# Side-chain changes in a minibinder against a Clostridium acyltransferase

Our target was a lysophospholipid acyltransferase family protein from Clostridium.

Target sequence: MDRMYKKIKYIMLMIMYGIYMVRWYIEALFIPIIKKRGDEALEEFKYNSILKWARFTFKIIEADLRYEGIENIPDEACLFVGNHQSMLDIPALLLGANRVVGFVAKKELLSVPIIGKWIKICNSVALDREDPRDAVRVVKEAVEILKSGKSMAIYPEGTRAKDGNIQEFKAGSLKLAIRAKVPIVPVTIDGSYKAFELNSKFEKATIKVKYGKPIYTDNLTKEEQKELSKFIHDQIKDNLDKMRSE

Starting minibinder sequence: EIHFLMGVRDPDGRPLEVYVEIPNYGHTQRALRVAAREARRLGRRNPDREVRLRVRENPDDPSELIVEPLD

Backbone model:
Amino acid sequence: MDRMYKKIKYIMLMIMYGIYMVRWYIEALFIPIIKKRGDEALEEFKYNSILKWARFTFKIIEADLRYEGIENIPDEACLFVGNHQSMLDIPALLLGANRVVGFVAKKELLSVPIIGKWIKICNSVALDREDPRDAVRVVKEAVEILKSGKSMAIYPEGTRAKDGNIQEFKAGSLKLAIRAKVPIVPVTIDGSYKAFELNSKFEKATIKVKYGKPIYTDNLTKEEQKELSKFIHDQIKDNLDKMRSE
Amino acid sequence: EIHFLMGVRDPDGRPLEVYVEIPNYGHTQRALRVAAREARRLGRRNPDREVRLRVRENPDDPSELIVEPLD
Repeated sequence: MDRMYKKIKYIMLMIMYGIYMVRWYIEALFIPIIKKRGDEALEEFKYNSILKWARFTFKIIEADLRYEGIENIPDEACLFVGNHQSMLDIPALLLGANRVVGFVAKKELLSVPIIGKWIKICNSVALDREDPRDAVRVVKEAVEILKSGKSMAIYPEGTRAKDGNIQEFKAGSLKLAIRAKVPIVPVTIDGSYKAFELNSKFEKATIKVKYGKPIYTDNLTKEEQKELSKFIHDQIKDNLDKMRSE
Repeated sequence: EIHFLMGVRDPDGRPLEVYVEIPNYGHTQRALRVAAREARRLGRRNPDREVRLRVRENPDDPSELIVEPLD
């Protein structure tokens, strides 16, 4: 009886989520009309629609969201640099940050129904991981997005850590913040892999997100730039260890 | 619910930790502002330097937010 109730509830919630996702796609069809009203109207529309989607997603999966350090997020555009456990990391990050945040997405995600449309809209850049030269284009585009006053997130591990453990950072990924002259905000996330990736279905989980103190990039020495990746990695690892011991 | 642990400055400029429990709906930023204001008021004489609050809608006027202690 209890097992059947939980299964029926899950199916009903997934149907509700599916209906919401179709409505969300229909909203995206109005973007050309909204764009005619100017850039401010378009950005407000994106903000409201994307954050509403993030809130609904976590409501449906009954996530227990726990944010720390939101006061550390600068008002200006910044680059969020974080460990990566789940596809849910993006909505968790932007919801706590209270802003639209673009990311570097696998090219294949552009083909995912509904999500692919919104990836194009939310200031993201698609990377063809089969083409080594594509990384140069992606960095150039990301720098221009950041310079235009829009925040982005990167996951320097390159792939999701489905067991929750932080992996090594890929070289050179932090150069885009330095080139764009935007602050870096370290982000630590834990528990999001339990909400989907562990069992390949949405499950109730506690998701913890911590925003670290911003690192301002406009006065870094060459030595500080070389050590920046290790400094951020070690900070995230330490915070992750603390989160997981709680 | 959504839980926030955030640092604020009390009126004397001293650090204060605020733990806030907020319902998962569209008033998050307003709720955080109201909670921070109340925390600054309560935290002036708090020796523990931590204030724990809950924000909810007023049942008689859903446009009004109520801030109350969280035990």

None of these binders was made or assayed, so every structure and every effect on binding is a prediction.

## 1. Glu1Met

We began at the tip of the binder's first strand, where Glu1 only grazed the target's Ala63, Asp64 and Leu65. The Glu1Met mutant was predicted to bind better, and it became the best design so far.

Met1 formed a backbone hydrogen bond with target Leu65. Farther away, binder Tyr25 gained packing against target Phe58 and a hydrogen bond to the Ala63 backbone, while binder Gln29 gained one to target Asn98. Removing a negative charge beside Asp64 may have let the end of the strand settle.

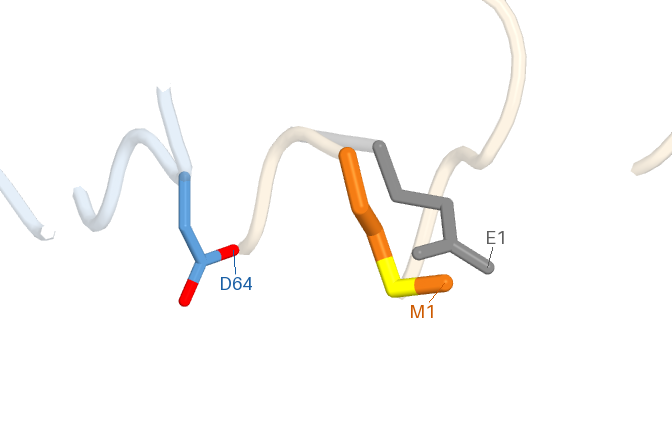
Glu1Met near target Asp64, with the old side chain in gray, the new one in orange and the target in blue. Throughout, dashed lines are the polar contacts of just the one model drawn; a bond that most other predictions lack is treated as absent in the text.

## 2. Tyr25Asp

Next came Tyr25Asp, in a binder loop. The tyrosine lay against the target's Arg55, Phe58, Lys59 and Leu65 and hydrogen-bonded to the backbone of Ala63. This mutation was predicted to be tolerated, with no real gain, so tyrosine stayed.

Asp25 made only glancing contact with Arg55, and the hydrogen bonds from binder Met1 and Gln29 disappeared. However, binder Asn24 now engaged Arg55, and binder Leu32 met target Ile70, which may have offset the losses.

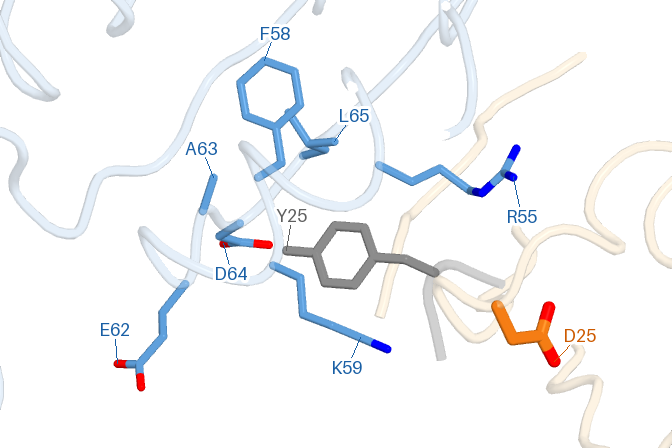
Tyr25Asp with target Arg55, Phe58, Lys59 and Glu62 through Leu65.

## 3. Tyr25Met

Tyr25Met put a flexible, nonpolar chain in place of that same ring, which rested on the target patch around Phe58 and Lys59. Predicted binding was essentially unchanged, and the mutation was not kept.

Methionine hardly reached target Arg55. Binder Asn24 again bonded to the Arg55 backbone, and binder Gln29 lost its bond to target Asn98. With such different replacements tolerated, the tyrosine probably mattered less than its contacts suggested.

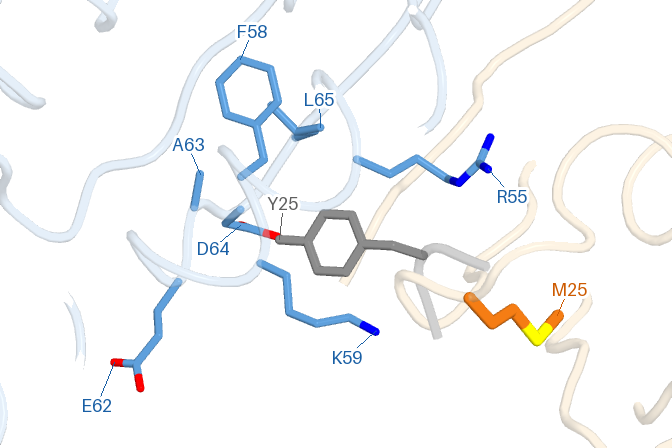
Tyr25Met with target Arg55, Phe58, Lys59 and Glu62 through Leu65.

## 4. Leu5Ser and Gly7Ala

Back on the first strand, Leu5Ser and Gly7Ala came together. Leu5 paired through its backbone with target Tyr67 and Gly69 and leaned on Glu68, while the Gly7 backbone bonded to target Glu71. The mutant was predicted to bind more weakly than the best design so far and was set aside.

Ser5 kept the backbone pairing but lost the packing on Glu68, and Ala7 added packing on Glu71. Binder Asn24 gained a bond to target Arg55, but Met1 lost its bond to target Leu65, and Tyr25 let go of target Phe58 and Ala63. Losing leucine's bulk may have loosened the strand, although neither mutation was tried alone.

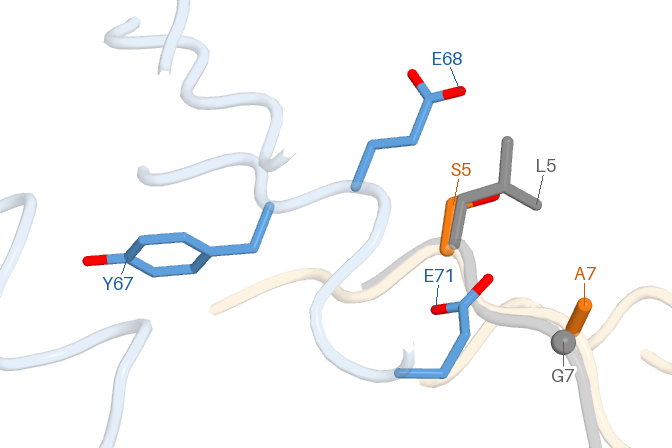
Leu5Ser and Gly7Ala with target Tyr67, Glu68 and Glu71.

## 5. His3Leu

His3, also in the binder's first strand, hydrogen-bonded to target Asp64, rested against Arg66, and paired its backbone with Leu65 and Tyr67. His3Leu was predicted to be severely damaging, so histidine remained.

The mutant could not be placed reliably on the target, leaving us no new contacts to inspect. Leucine's side chain cannot form hydrogen bonds, and it plausibly made a poor neighbor for the charged Asp64 and Arg66.

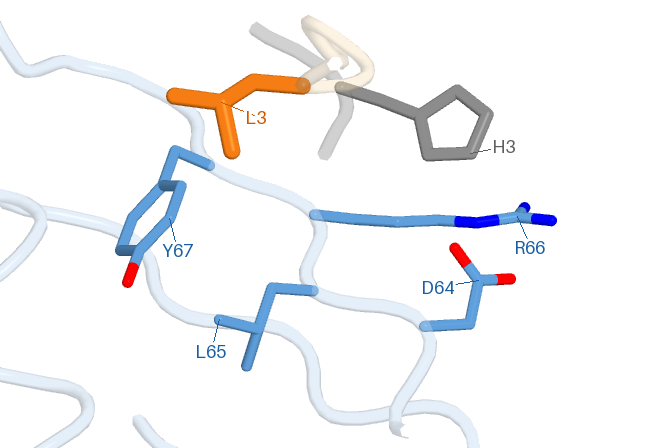
His3Leu with target Asp64, Leu65, Arg66 and Tyr67.

## 6. Phe4Trp

One step along the strand, Phe4Trp enlarged a ring that sat against target Tyr67 and Ile70. The prediction was for worse binding, and phenylalanine was retained.

Trp4 kept those neighbors and also reached target Gly96, so the contacts alone did not explain the result. Perhaps the larger ring fitted the space less comfortably.

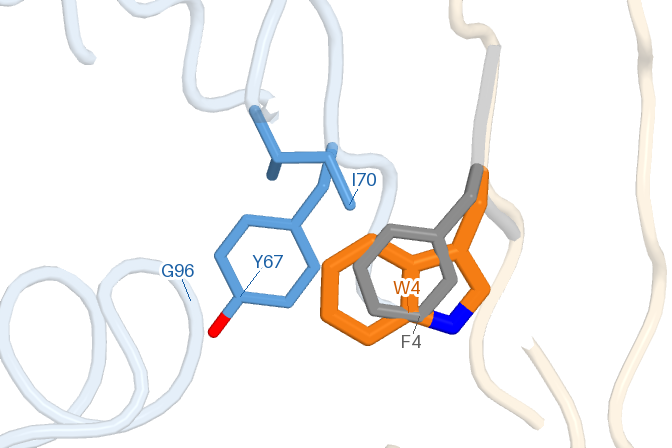
Phe4Trp with target Tyr67, Ile70 and Gly96.

## 7. Met1His

Met1His took us back to the binder's first residue, whose backbone was bonded to target Leu65. This mutant was predicted to bind more weakly, and it went no further.

Like the original glutamate, His1 merely brushed target Ala63, Asp64 and Leu65. The contacts that binder Tyr25 and Gln29 had gained with methionine vanished too. Since histidine is mostly neutral, charge removal was probably not the whole story, and methionine's flexible, nonpolar chain may itself have helped.

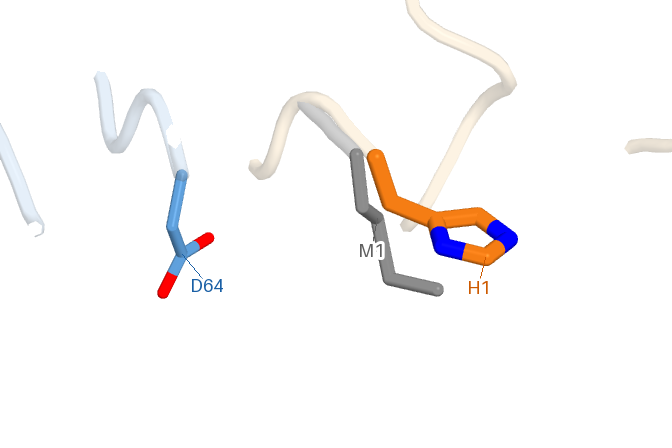
Met1His near target Asp64.

## 8. His3Pro and Leu5Arg

This mutant combined His3Pro with Leu5Arg. Both original residues paired with the target's backbone, with His3 also contacting target Asp64 and Arg66, and Leu5 lying against Glu68. Together the mutations were predicted to be highly damaging, and both were dropped.

No dependable bound arrangement emerged. Proline lacks the backbone hydrogen needed for strand pairing and cannot replace histidine's side-chain bond. That offered a likely explanation, but we could not separate out the arginine's share.

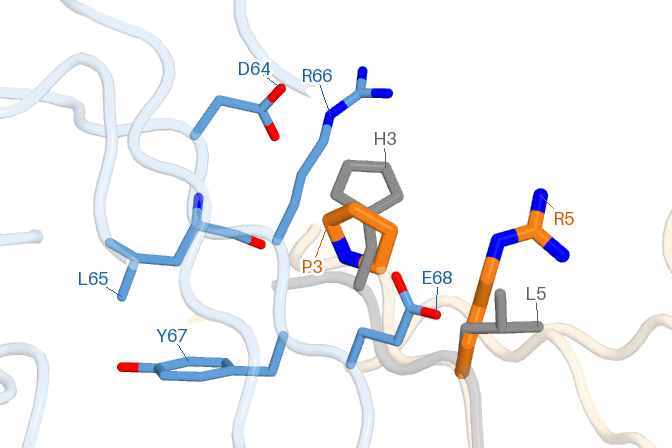
His3Pro and Leu5Arg overlaid on the earlier design's pose, with target Asp64 through Glu68.

## 9. His3Tyr and Met6His

Here His3Tyr changed the binder residue facing target Asp64 and Arg66, while Met6His changed a strand residue touching target Ile70. The mutant was predicted to bind far worse, so the best design so far still carried only Glu1Met.

Its position on the target was too uncertain to assign contacts. Tyrosine may have been too long to reproduce histidine's bond, and a polar His6 may have suited Ile70 poorly. Either mutation, or both, could have been responsible.

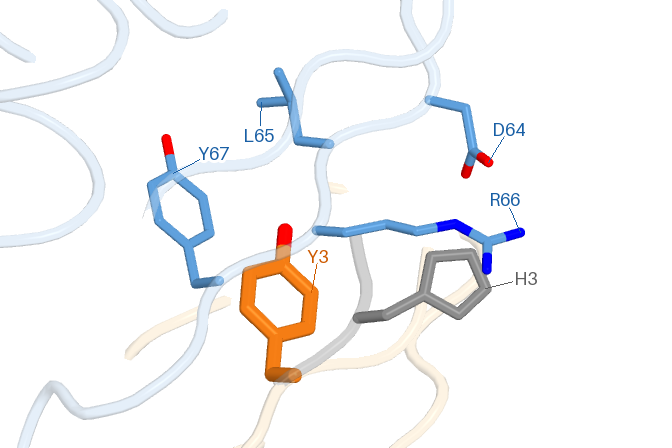
His3Tyr overlaid on the earlier design's pose, with target Asp64 through Tyr67.

## 10. Gly7Glu and Glu50Gln

Gly7Glu added a side chain where the binder's backbone bonded to target Glu71. With it came Glu50Gln, at a third-strand position with no lasting target contact. The pair was predicted to be advantageous, and both mutations entered the best design so far.

Glu7 preserved the backbone bond and also lay against Glu71, while Gln50 still made no consistent contact. The added packing may have helped despite the like charges, and glutamate generally supports a strand better than glycine does. Still, an indirect contribution from Gln50 could not be excluded.

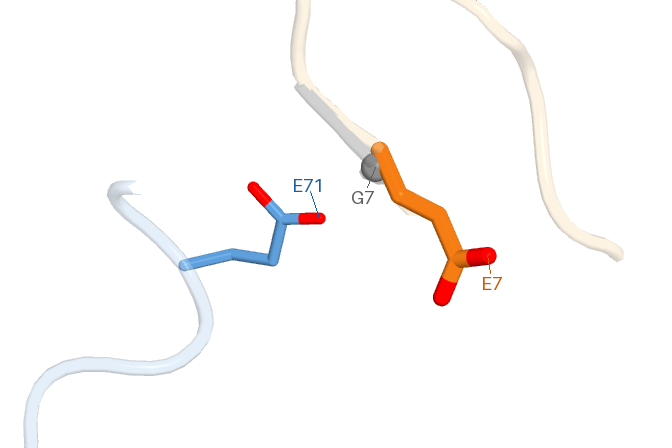
Gly7Glu beside target Glu71.

## 11. Ile2Met

In the first strand, binder Ile2 nestled against target Leu65 and Tyr67. Ile2Met was predicted to be tolerated, leaving binding about level with the best design so far, and isoleucine stayed.

Met2 held the same contacts and extended to target Leu95. Apparently either hydrophobic side chain could cover this patch, and the extra reach brought no clear benefit.

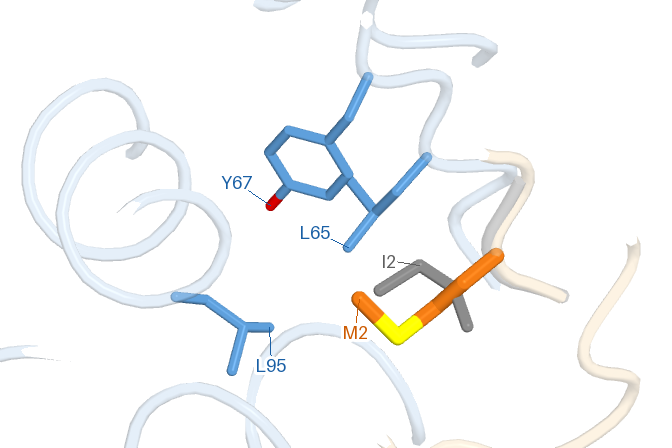
Ile2Met with target Leu65, Tyr67 and Leu95.

## 12. Gln29Gly

We then moved to the binder's first helix, where Gln29 touched target Asn98 and hydrogen-bonded to it. Gln29Gly removed that side chain entirely. The mutant was predicted to bind more tightly and became the best design so far.

Gly29 itself scarcely met target Tyr47 and Asn98, but its neighbors gained contacts. Binder His27 settled against target Tyr47 and Arg55, and binder Thr28 against target Leu95. In exchange, binder Leu5 lost its backbone bond to target Gly69, and Tyr25 its packing on target Leu65. Although glycine usually costs a helix some stability, its small size probably let this region approach the target more closely.

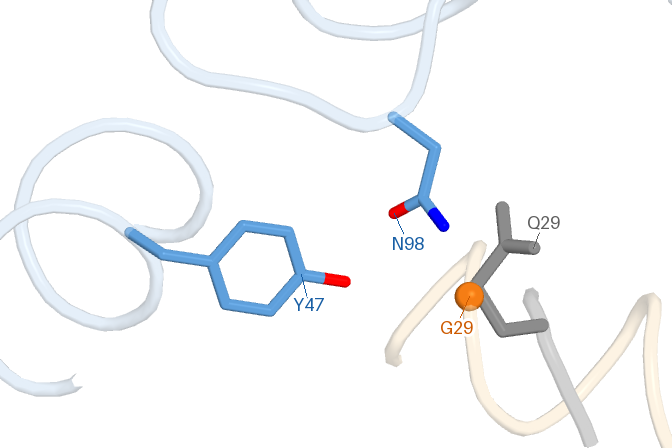
Gln29Gly with target Tyr47 and Asn98.

## 13. Phe4Val and Gly29Tyr

Phe4Val shrank the strand residue lying on target Tyr67 and Ile70, and Gly29Tyr put a large ring where the binder's helix skimmed target Tyr47 and Asn98. Much weaker binding was predicted, and neither mutation was carried forward.

Val4 still touched Tyr67 and Ile70, and Tyr29 rested on Asn98, but binder His27 and Thr28 lost their new packing. This fitted the idea that bulk at position 29 held the helix away, though the smaller valine might also have contributed.

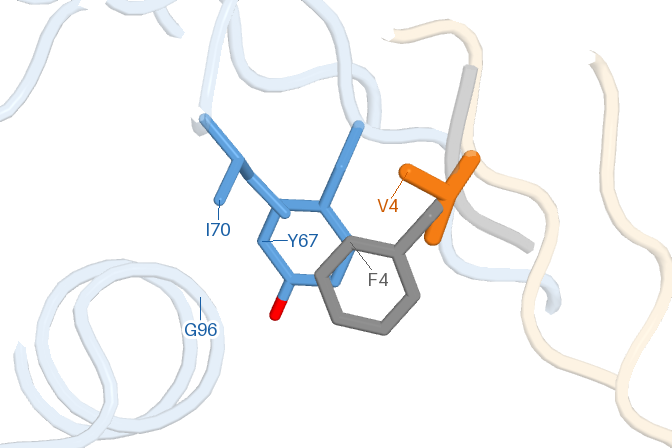
Phe4Val with target Tyr67, Ile70 and Gly96.

## 14. Thr28Glu

In the same helix, Thr28Glu placed a charge where threonine sat against target Leu95. This mutation was predicted to be strongly damaging, and threonine was kept.

Glu28 lay along target Arg55 and formed a salt bridge with it. Binder Tyr25 also met Arg55, and Leu5 regained its bond to target Gly69. Yet the Leu95 contact was gone, as was the packing of binder His27 on target Tyr47 and Arg55. The salt bridge seemingly came at the expense of a more valuable close fit.

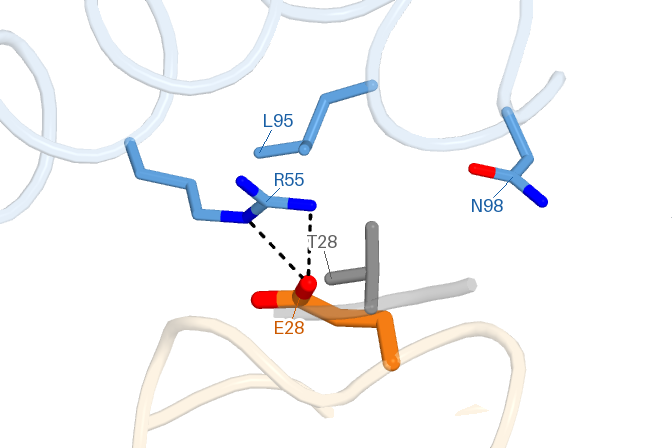
Thr28Glu with target Arg55, Leu95 and Asn98.

## 15. His27Tyr

His27Tyr changed the binder loop residue that leaned on target Tyr47 and Arg55. The mutant was predicted to bind worse than the best design so far, which therefore kept its histidine.

Tyr27 made only faint contact with Arg55 and no longer packed against Tyr47, although binder Leu5 recovered its bond to target Gly69. The longer ring probably could not occupy the spot that histidine had used.

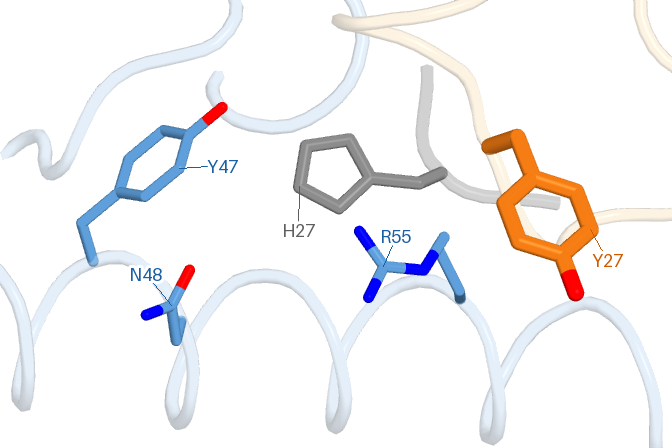
His27Tyr with target Tyr47, Asn48 and Arg55.

## What this target wanted from a binder

The best design overall was mutant 12, carrying Glu1Met, Gly7Glu, Gln29Gly and Glu50Gln. It was predicted to bind far better than the starting design, and its interface was modelled with confidence.

Final sequence: MIHFLMEVRDPDGRPLEVYVEIPNYGHTGRALRVAAREARRLGRRNPDRQVRLRVRENPDDPSELIVEPLD

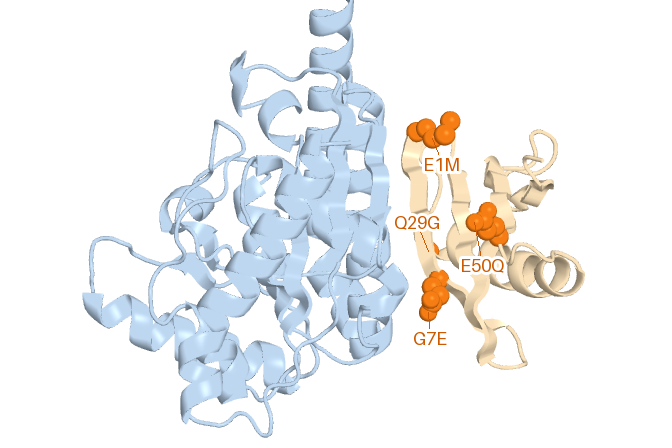
The whole final complex, with the target in pale blue, the binder in pale orange and side chains that differ from the start as orange spheres.

The predictions favored a binder whose first strand paired with the target's backbone from Ala63 to Tyr67. Histidine at position 3 suited target Asp64 and Arg66, and every mutant that replaced it fared far worse. Around it, nonpolar side chains were favored: methionine at 1, isoleucine or methionine at 2, and phenylalanine over tryptophan at 4. Binder Leu5 and Met6 covered target Glu68 and Ile70, and binder Glu7 met target Glu71, although these positions were only ever changed alongside another.

The predictions also favored a close approach by the binder's loop and helix, with His27 against target Tyr47 and Arg55, Thr28 against target Leu95, Leu32 against target Ile70, and glycine at 29 apparently making room. Position 25 was forgiving. The changes to avoid were replacing His3, putting larger rings at 4 or 27, adding bulk at 29, and trading the packing at 28 for a salt bridge.